Nanobody variants against a DUF3764 protein

The target is a DUF3764 domain-containing protein from Synechococcales.

Target sequence: MVILSGRPFPRLLVETHVLTFRITTPFDEWAKTYDGSTDLQKAAGITSLYRGVSKDDPSRCCAVMQAEAGVMERFIADNAELIASSGHVLESTTAQVFLDHA

Starting nanobody, numbered sequentially along the chain: DVQLVESGGGLVQPGGSLRLSCAASGFTSSLFSMGWFRQAPGKEREFIGAISVKINMTYYAVSEKGRFTISRDNSKNTLYLQMNSLRPEDTAVYYCAADLDGGGPYYPENYDYWGQGTLVTVSS

A model of the two together, with the target as the first chain:
Amino acid sequence: MVILSGRPFPRLLVETHVLTFRITTPFDEWAKTYDGSTDLQKAAGITSLYRGVSKDDPSRCCAVMQAEAGVMERFIADNAELIASSGHVLESTTAQVFLDHA
Amino acid sequence: DVQLVESGGGLVQPGGSLRLSCAASGFTSSLFSMGWFRQAPGKEREFIGAISVKINMTYYAVSEKGRFTISRDNSKNTLYLQMNSLRPEDTAVYYCAADLDGGGPYYPENYDYWGQGTLVTVSS
Repeated sequence: MVILSGRPFPRLLVETHVLTFRITTPFDEWAKTYDGSTDLQKAAGITSLYRGVSKDDPSRCCAVMQAEAGVMERFIADNAELIASSGHVLESTTAQVFLDHA
Repeated sequence: DVQLVESGGGLVQPGGSLRLSCAASGFTSSLFSMGWFRQAPGKEREFIGAISVKINMTYYAVSEKGRFTISRDNSKNTLYLQMNSLRPEDTAVYYCAADLDGGGPYYPENYDYWGQGTLVTVSS
């Protein structure tokens, strides 16, 4: 057992992140940037499952993505400027994390 | 001498609201995230939510279903938990925790520092 800084999570634990956030650009413009980053996401170990806009509020979006634990956080930290340049308001981002096993 | 001090706990009636605070001090370098957990008697610590200050994201446990809101005052290194529509099942000791290294917010073992907790009792 390796418990350094209290982090004994396995690298094979796949997490599904349901993200909601606000955008300052029109959805079609934001989506073009998001879709154009899919190869970068995949190279980082991220699978994009969904992206869309709120029916009730055109400035609110949802993205669903999968990655091993810790990967999403590192990707966002490494790519914060690109993400913000799409109009994604980073501080508005909330996440709920799901596992595909119990 | 890193310290996390929770406050704001107490007795509240069902349906009521409370705002918990966690004052963080003694941090000299990067802080990745701060989170809220709770522990009811005889149960394991349960994740409530967290703010990653490094990547500006907020995480919530699905079970809270929008009743709880986490926020942070960056100028004061203070984390807040706003709890609404409280139920007797929310009775627990509420803990603030800090994570310096980042590893995903859901797991208590990923947090390096813990407060001593503040008791919330929801009862008529």

Every structure and outcome described here is computed, not measured.

What does D101L do in the binder's CDR3? Asp101 has no stable contact with the target. The variant scores level with the starting design, which remains the template, the best design so far. Leu101 finds no partner either, which probably explains the tie.

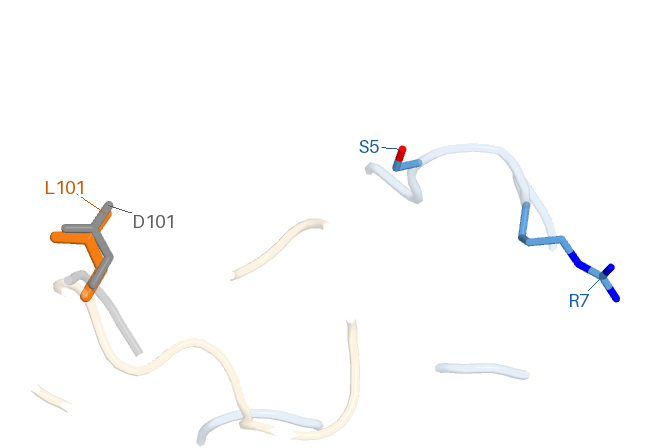
D101L near target Ser5 and Arg7, with the old side chain gray, the new one orange and target residues blue. Each close-up shows one of several predicted models, with close polar atoms joined by dashes; the text counts only contacts that most of the models share.

How does Y59R fare in CDR2? Tyr59 hydrogen-bonds to the target's helical Glu73 and lies against it and the strand residues Ala95 and Val97. The predicted effect is negative. No reliable pose emerges, but a flexible, charged arginine plausibly covers this partly nonpolar patch less well than a ring.

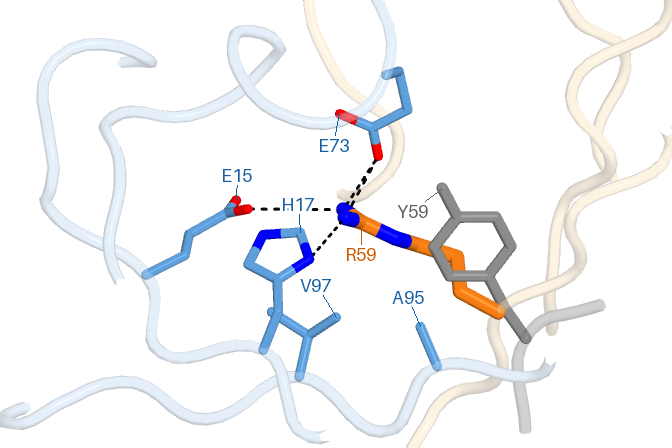
Y59R with target Glu15, His17, Glu73, Ala95 and Val97.

What about Y107R in CDR3? Tyr107 touches target Leu13 and hydrogen-bonds to Glu15. The prediction is about even with the template. Arg107 only grazes target Leu13 and Leu99, the pose shifts, and some CDR2 contacts lapse. The tyrosine's contacts therefore seem dispensable.

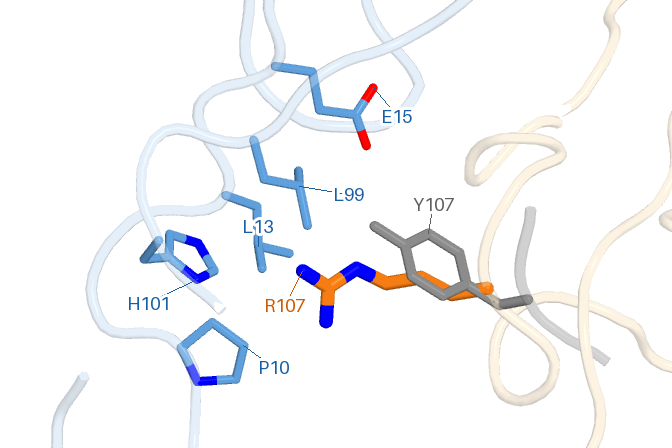
Y107R with target Leu13, Glu15 and Leu99.

Does G102R change anything? Gly102 in CDR3 makes no lasting target contact. The modelled interaction stays about as strong. Arg102 brushes target Arg74, a like charge that offers no attraction. Binder Ile55 loses target Ala77, and binder Tyr59 and Tyr106 each lose a contact with target Val97, at no evident cost.

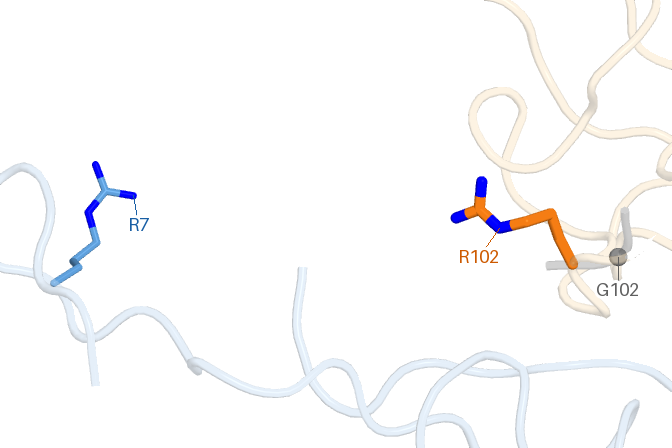
G102R with target Arg7.

What comes of D112E? Asp112, also in CDR3, has no regular partner on the target. The predicted effect is neutral. Glu112 keeps the charge and still finds no partner, although binder Tyr107 picks up target Pro10.

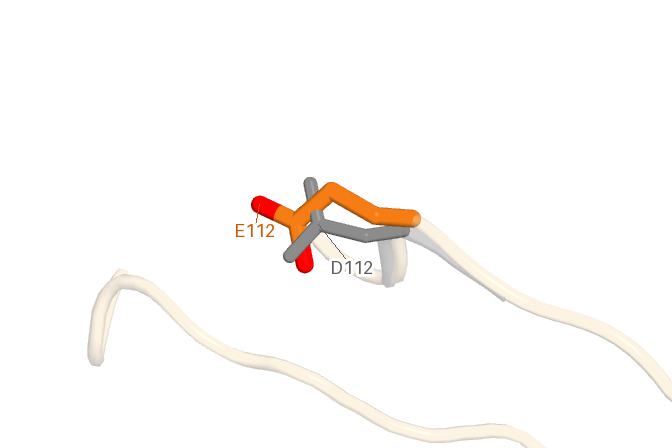
D112E, with the old binder laid onto the new pose and no target residue close enough to draw.

How does the design respond to D99P? Asp99 in CDR3 holds no steady contact with the target. This variant comes out behind in the prediction. Its pose is too uncertain to read, though proline may restrict the backbone in a way that distorts the loop.

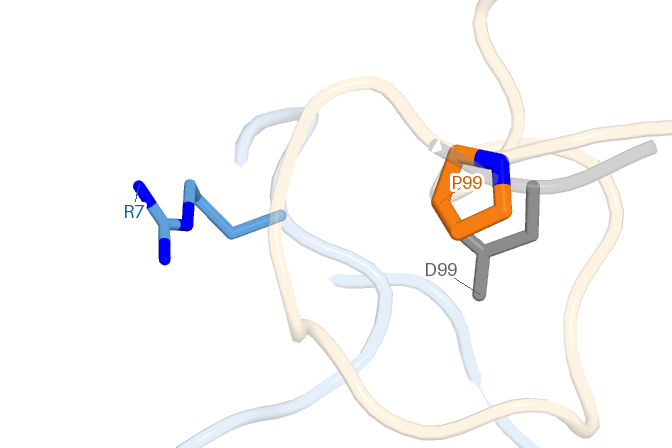
D99P with target Arg7.

And G103T, further along the same loop? Gly103 does not consistently touch the target. The variant scores below the template. There is no dependable pose to inspect, but the loop may need glycine's small size or flexibility here.

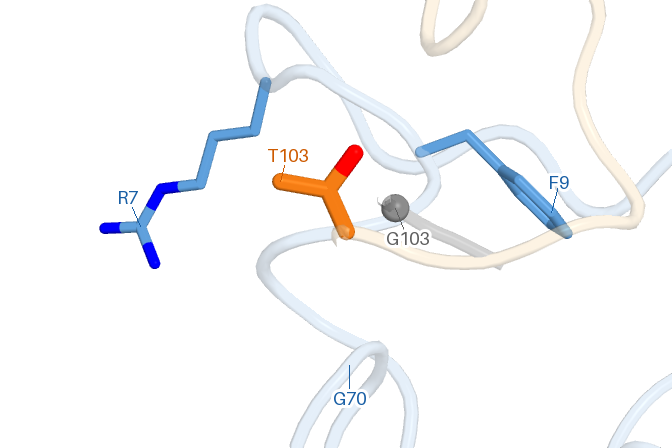
G103T with target Arg7, Phe9 and Gly70.

What happens with D99R? This mutation reverses the charge of binder Asp99, which has no target partner. The modelled interaction gets far stronger, and the variant becomes the template. Arg99 forms a salt bridge with target Glu73, so the likely gain is from replacing a like charge with a complementary one. The pose also shifts: binder Met57 reaches target Leu19, binder Thr58 adds a hydrogen bond to the backbone of target Thr93, and binder Tyr107 lets go of target Glu15.

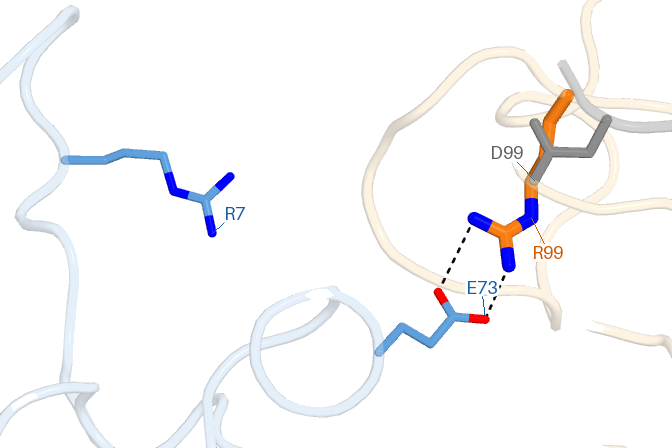
D99R with target Arg7 and Glu73.

With Arg99 in place, what does Y59I do? Binder Tyr59 now rests against target His17, Glu73, Ala95 and Val97. The variant scores far below the template. Ile59 keeps only Glu73 and Ala95, while binder Met57 trades target Leu19 for Glu73. Together with Y59R, this suggests that a broad aromatic ring spans the gap between helix and strand, and that hydrophobicity alone is not enough.

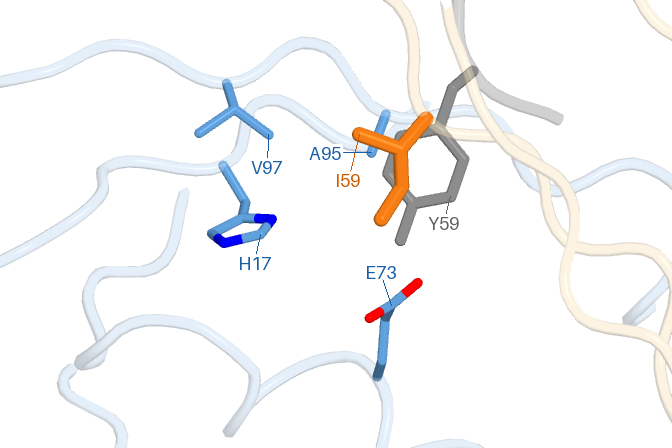
Y59I with target His17, Glu73, Ala95 and Val97.

How does G103Y compare? In this template, binder Gly103 skims the target's loop residues Ala69 and Gly70. The predicted effect is negative. Tyr103 makes only the same faint contacts despite its bulk. As with threonine, the cost may lie in giving up glycine's backbone freedom.

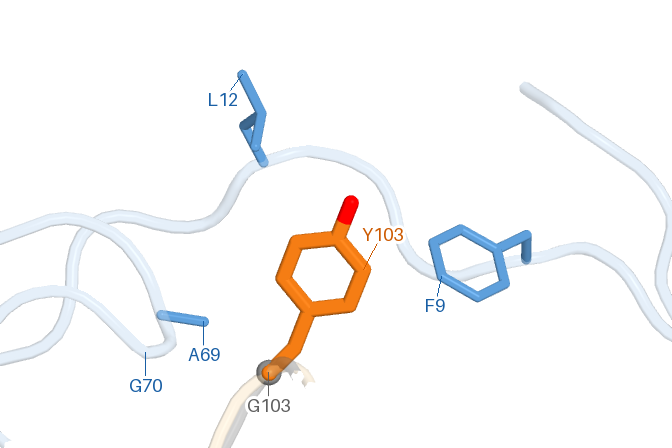
G103Y with target Ala69 and Gly70, the old binder laid onto the new pose.

What about G102H next door? Binder Gly102 lightly touches target Gly70 and Arg74. The variant comes out behind in the prediction. His102 adds just a glancing contact with target Ala69, which does not explain the drop. Since arginine was tolerated on the earlier template, the cost may depend on the pose or the particular side chain.

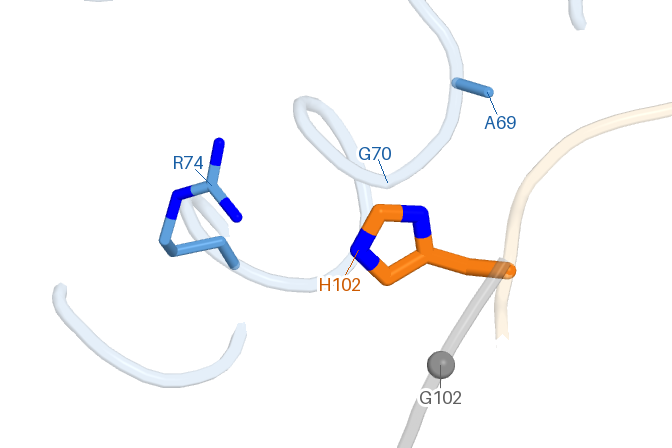
G102H with target Ala69, Gly70 and Arg74.

What does the added hydroxyl of F32Y do in CDR1? Phe32 leans on target Glu73. The modelled interaction gets weaker. Tyr32 only grazes target Glu73, Arg74 and Ala77, and binder Thr58 and Tyr106 each lose a hydrogen bond to the target backbone. Binder Ile55 and Tyr107 gain contacts, but the hydroxyl may keep the ring from settling against the helix.

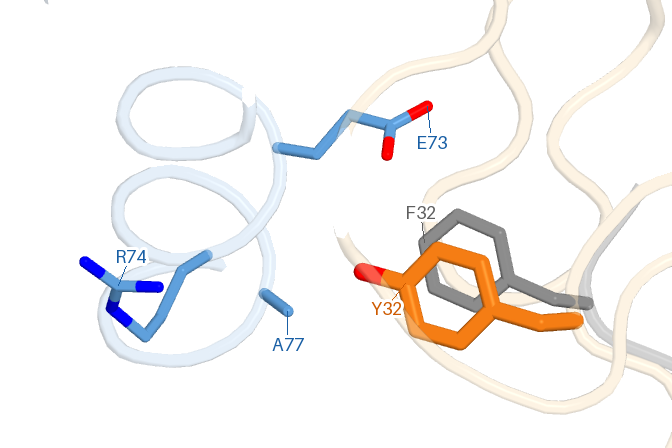
F32Y with target Glu73, Arg74 and Ala77.

Where does Y107W land? Binder Tyr107 has no persistent target contact in this template. The variant scores below the template. Trp107 scarcely reaches target Glu15. Binder Ser52 gains a hydrogen bond to target Glu73, while binder Thr58 loses one to target Thr93. The larger ring perhaps disturbs the fit without adding useful packing.

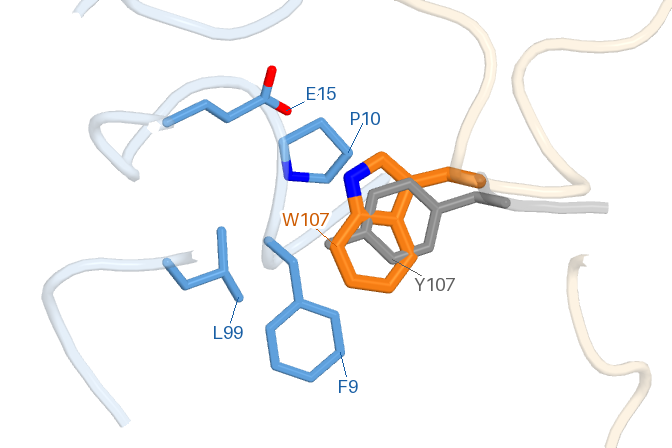
Y107W with target Phe9, Pro10, Glu15 and Leu99.

What follows from I55L in CDR2? Ile55 sits against Ile76 on the target helix. The predicted effect is negative. Leu55 keeps that contact, and binder Thr58 gains a hydrogen bond to target Thr94. However, binder Met57 leaves target Leu19, and binder Tyr106 loses its hydrogen bond to target Val97. Moving the side chain's branch point may alter how the binder seats.

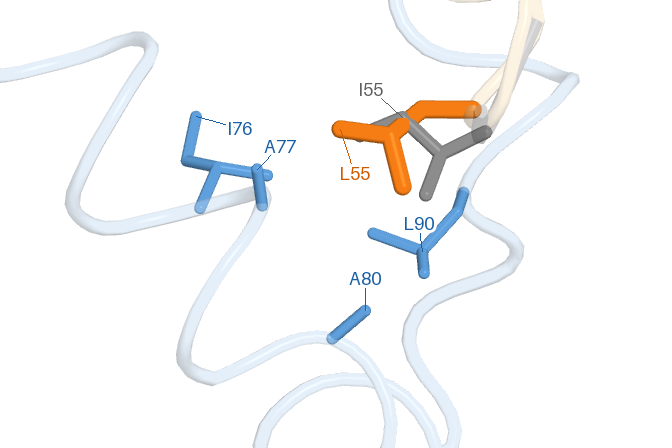
I55L with target Ile76, Ala77, Ala80 and Leu90.

How does N56G fare? Asn56 in CDR2 lies against target Glu91. The variant comes out ahead in the prediction, making D99R+N56G the template. Gly56 only brushes target Glu91 and Thr93, so contacts do not account for the gain. Glycine may ease the turn leading into binder Thr58, whose backbone pairs with the target's.

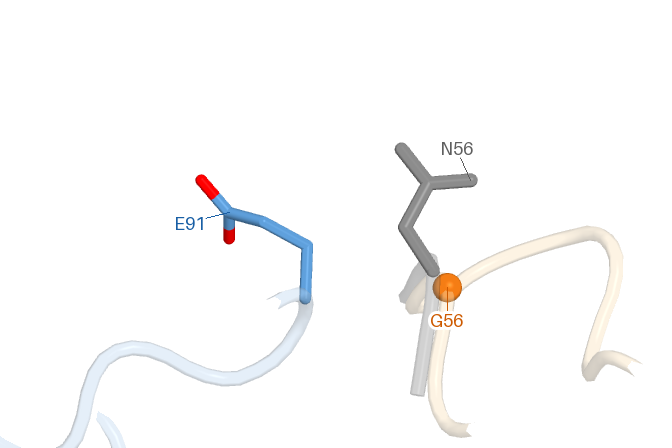
N56G with target Glu91.

What is the effect of P105D in CDR3? Pro105 makes marginal contact with target Glu73. The modelled interaction gets much weaker. Asp105 just reaches target Ala69, and the salt bridge from binder Arg99 to Glu73 disappears, along with some packing by binder Tyr59 and Val62. New links from binder Asp101 to target Arg74 and from binder Tyr106 to Glu73 do not compensate. An acid near Glu73, the loss of proline's rigidity, or both may be responsible.

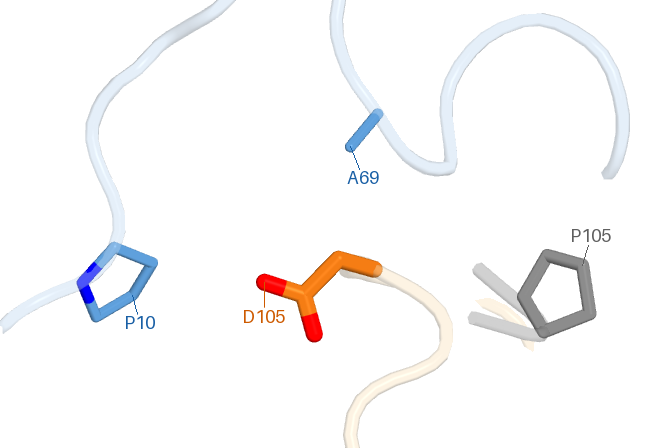
P105D with target Pro10 and Ala69, the old binder laid onto the new pose.

What does S52I do in CDR2? Ser52 has no stable target contact in the template. The variant scores above the template, and the mutation is kept. Ile52 presses against target Glu73, binder Tyr59 regains its hydrogen bond to Glu73 while leaving target His17, and binder Asp101 forms a salt bridge with target Arg74. The larger, nonpolar side chain probably fills space beside the glutamate and steadies the polar contacts around it.

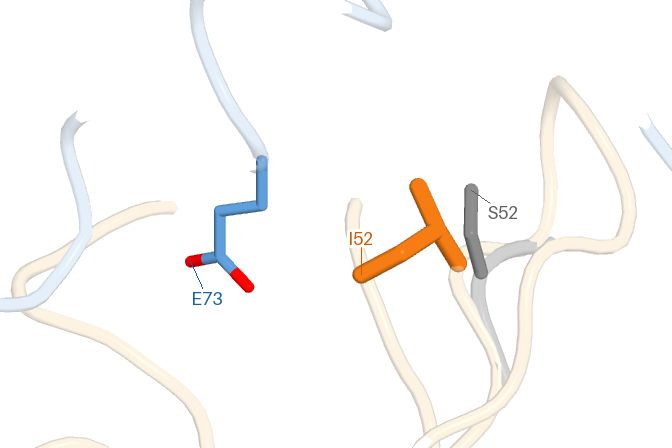
S52I with target Glu73.

Which design is best overall? It is S52I+N56G+D99R, which comes out far ahead of the start in the prediction and has a confidently modelled interface.

Final sequence: DVQLVESGGGLVQPGGSLRLSCAASGFTSSLFSMGWFRQAPGKEREFIGAIIVKIGMTYYAVSEKGRFTISRDNSKNTLYLQMNSLRPEDTAVYYCAARLDGGGPYYPENYDYWGQGTLVTVSS

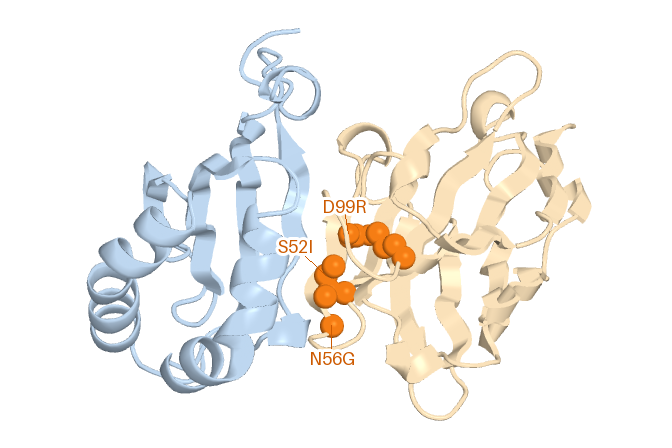
The final complex, with the target pale blue, the binder pale orange and side chains that differ from the start as orange spheres.

So what does this target want from a binder? The predictions favor surrounding target Glu73 with a positive charge from Arg99, hydrogen bonds from Tyr59 and the Gly104 backbone, and nonpolar packing from Phe32 and Ile52. On the same helix, target Arg74 pairs with the binder's acidic Asp101, and target Ile76 is covered by the hydrophobic Ile55 and Met57. Along the target strand, the backbones of binder Thr58 and Tyr60 pair with Thr93 and Ala95, while binder Val62 and Tyr106 cover target Gln96 to Phe98.

Within the binder, the predictions also favor glycine at 56, 102 and 103, proline at 105, phenylalanine over tyrosine at 32, and isoleucine over leucine at 55. They disfavor proline at 99 and tryptophan at 107, and most strongly an isoleucine in place of the Tyr59 ring or an aspartate at 105.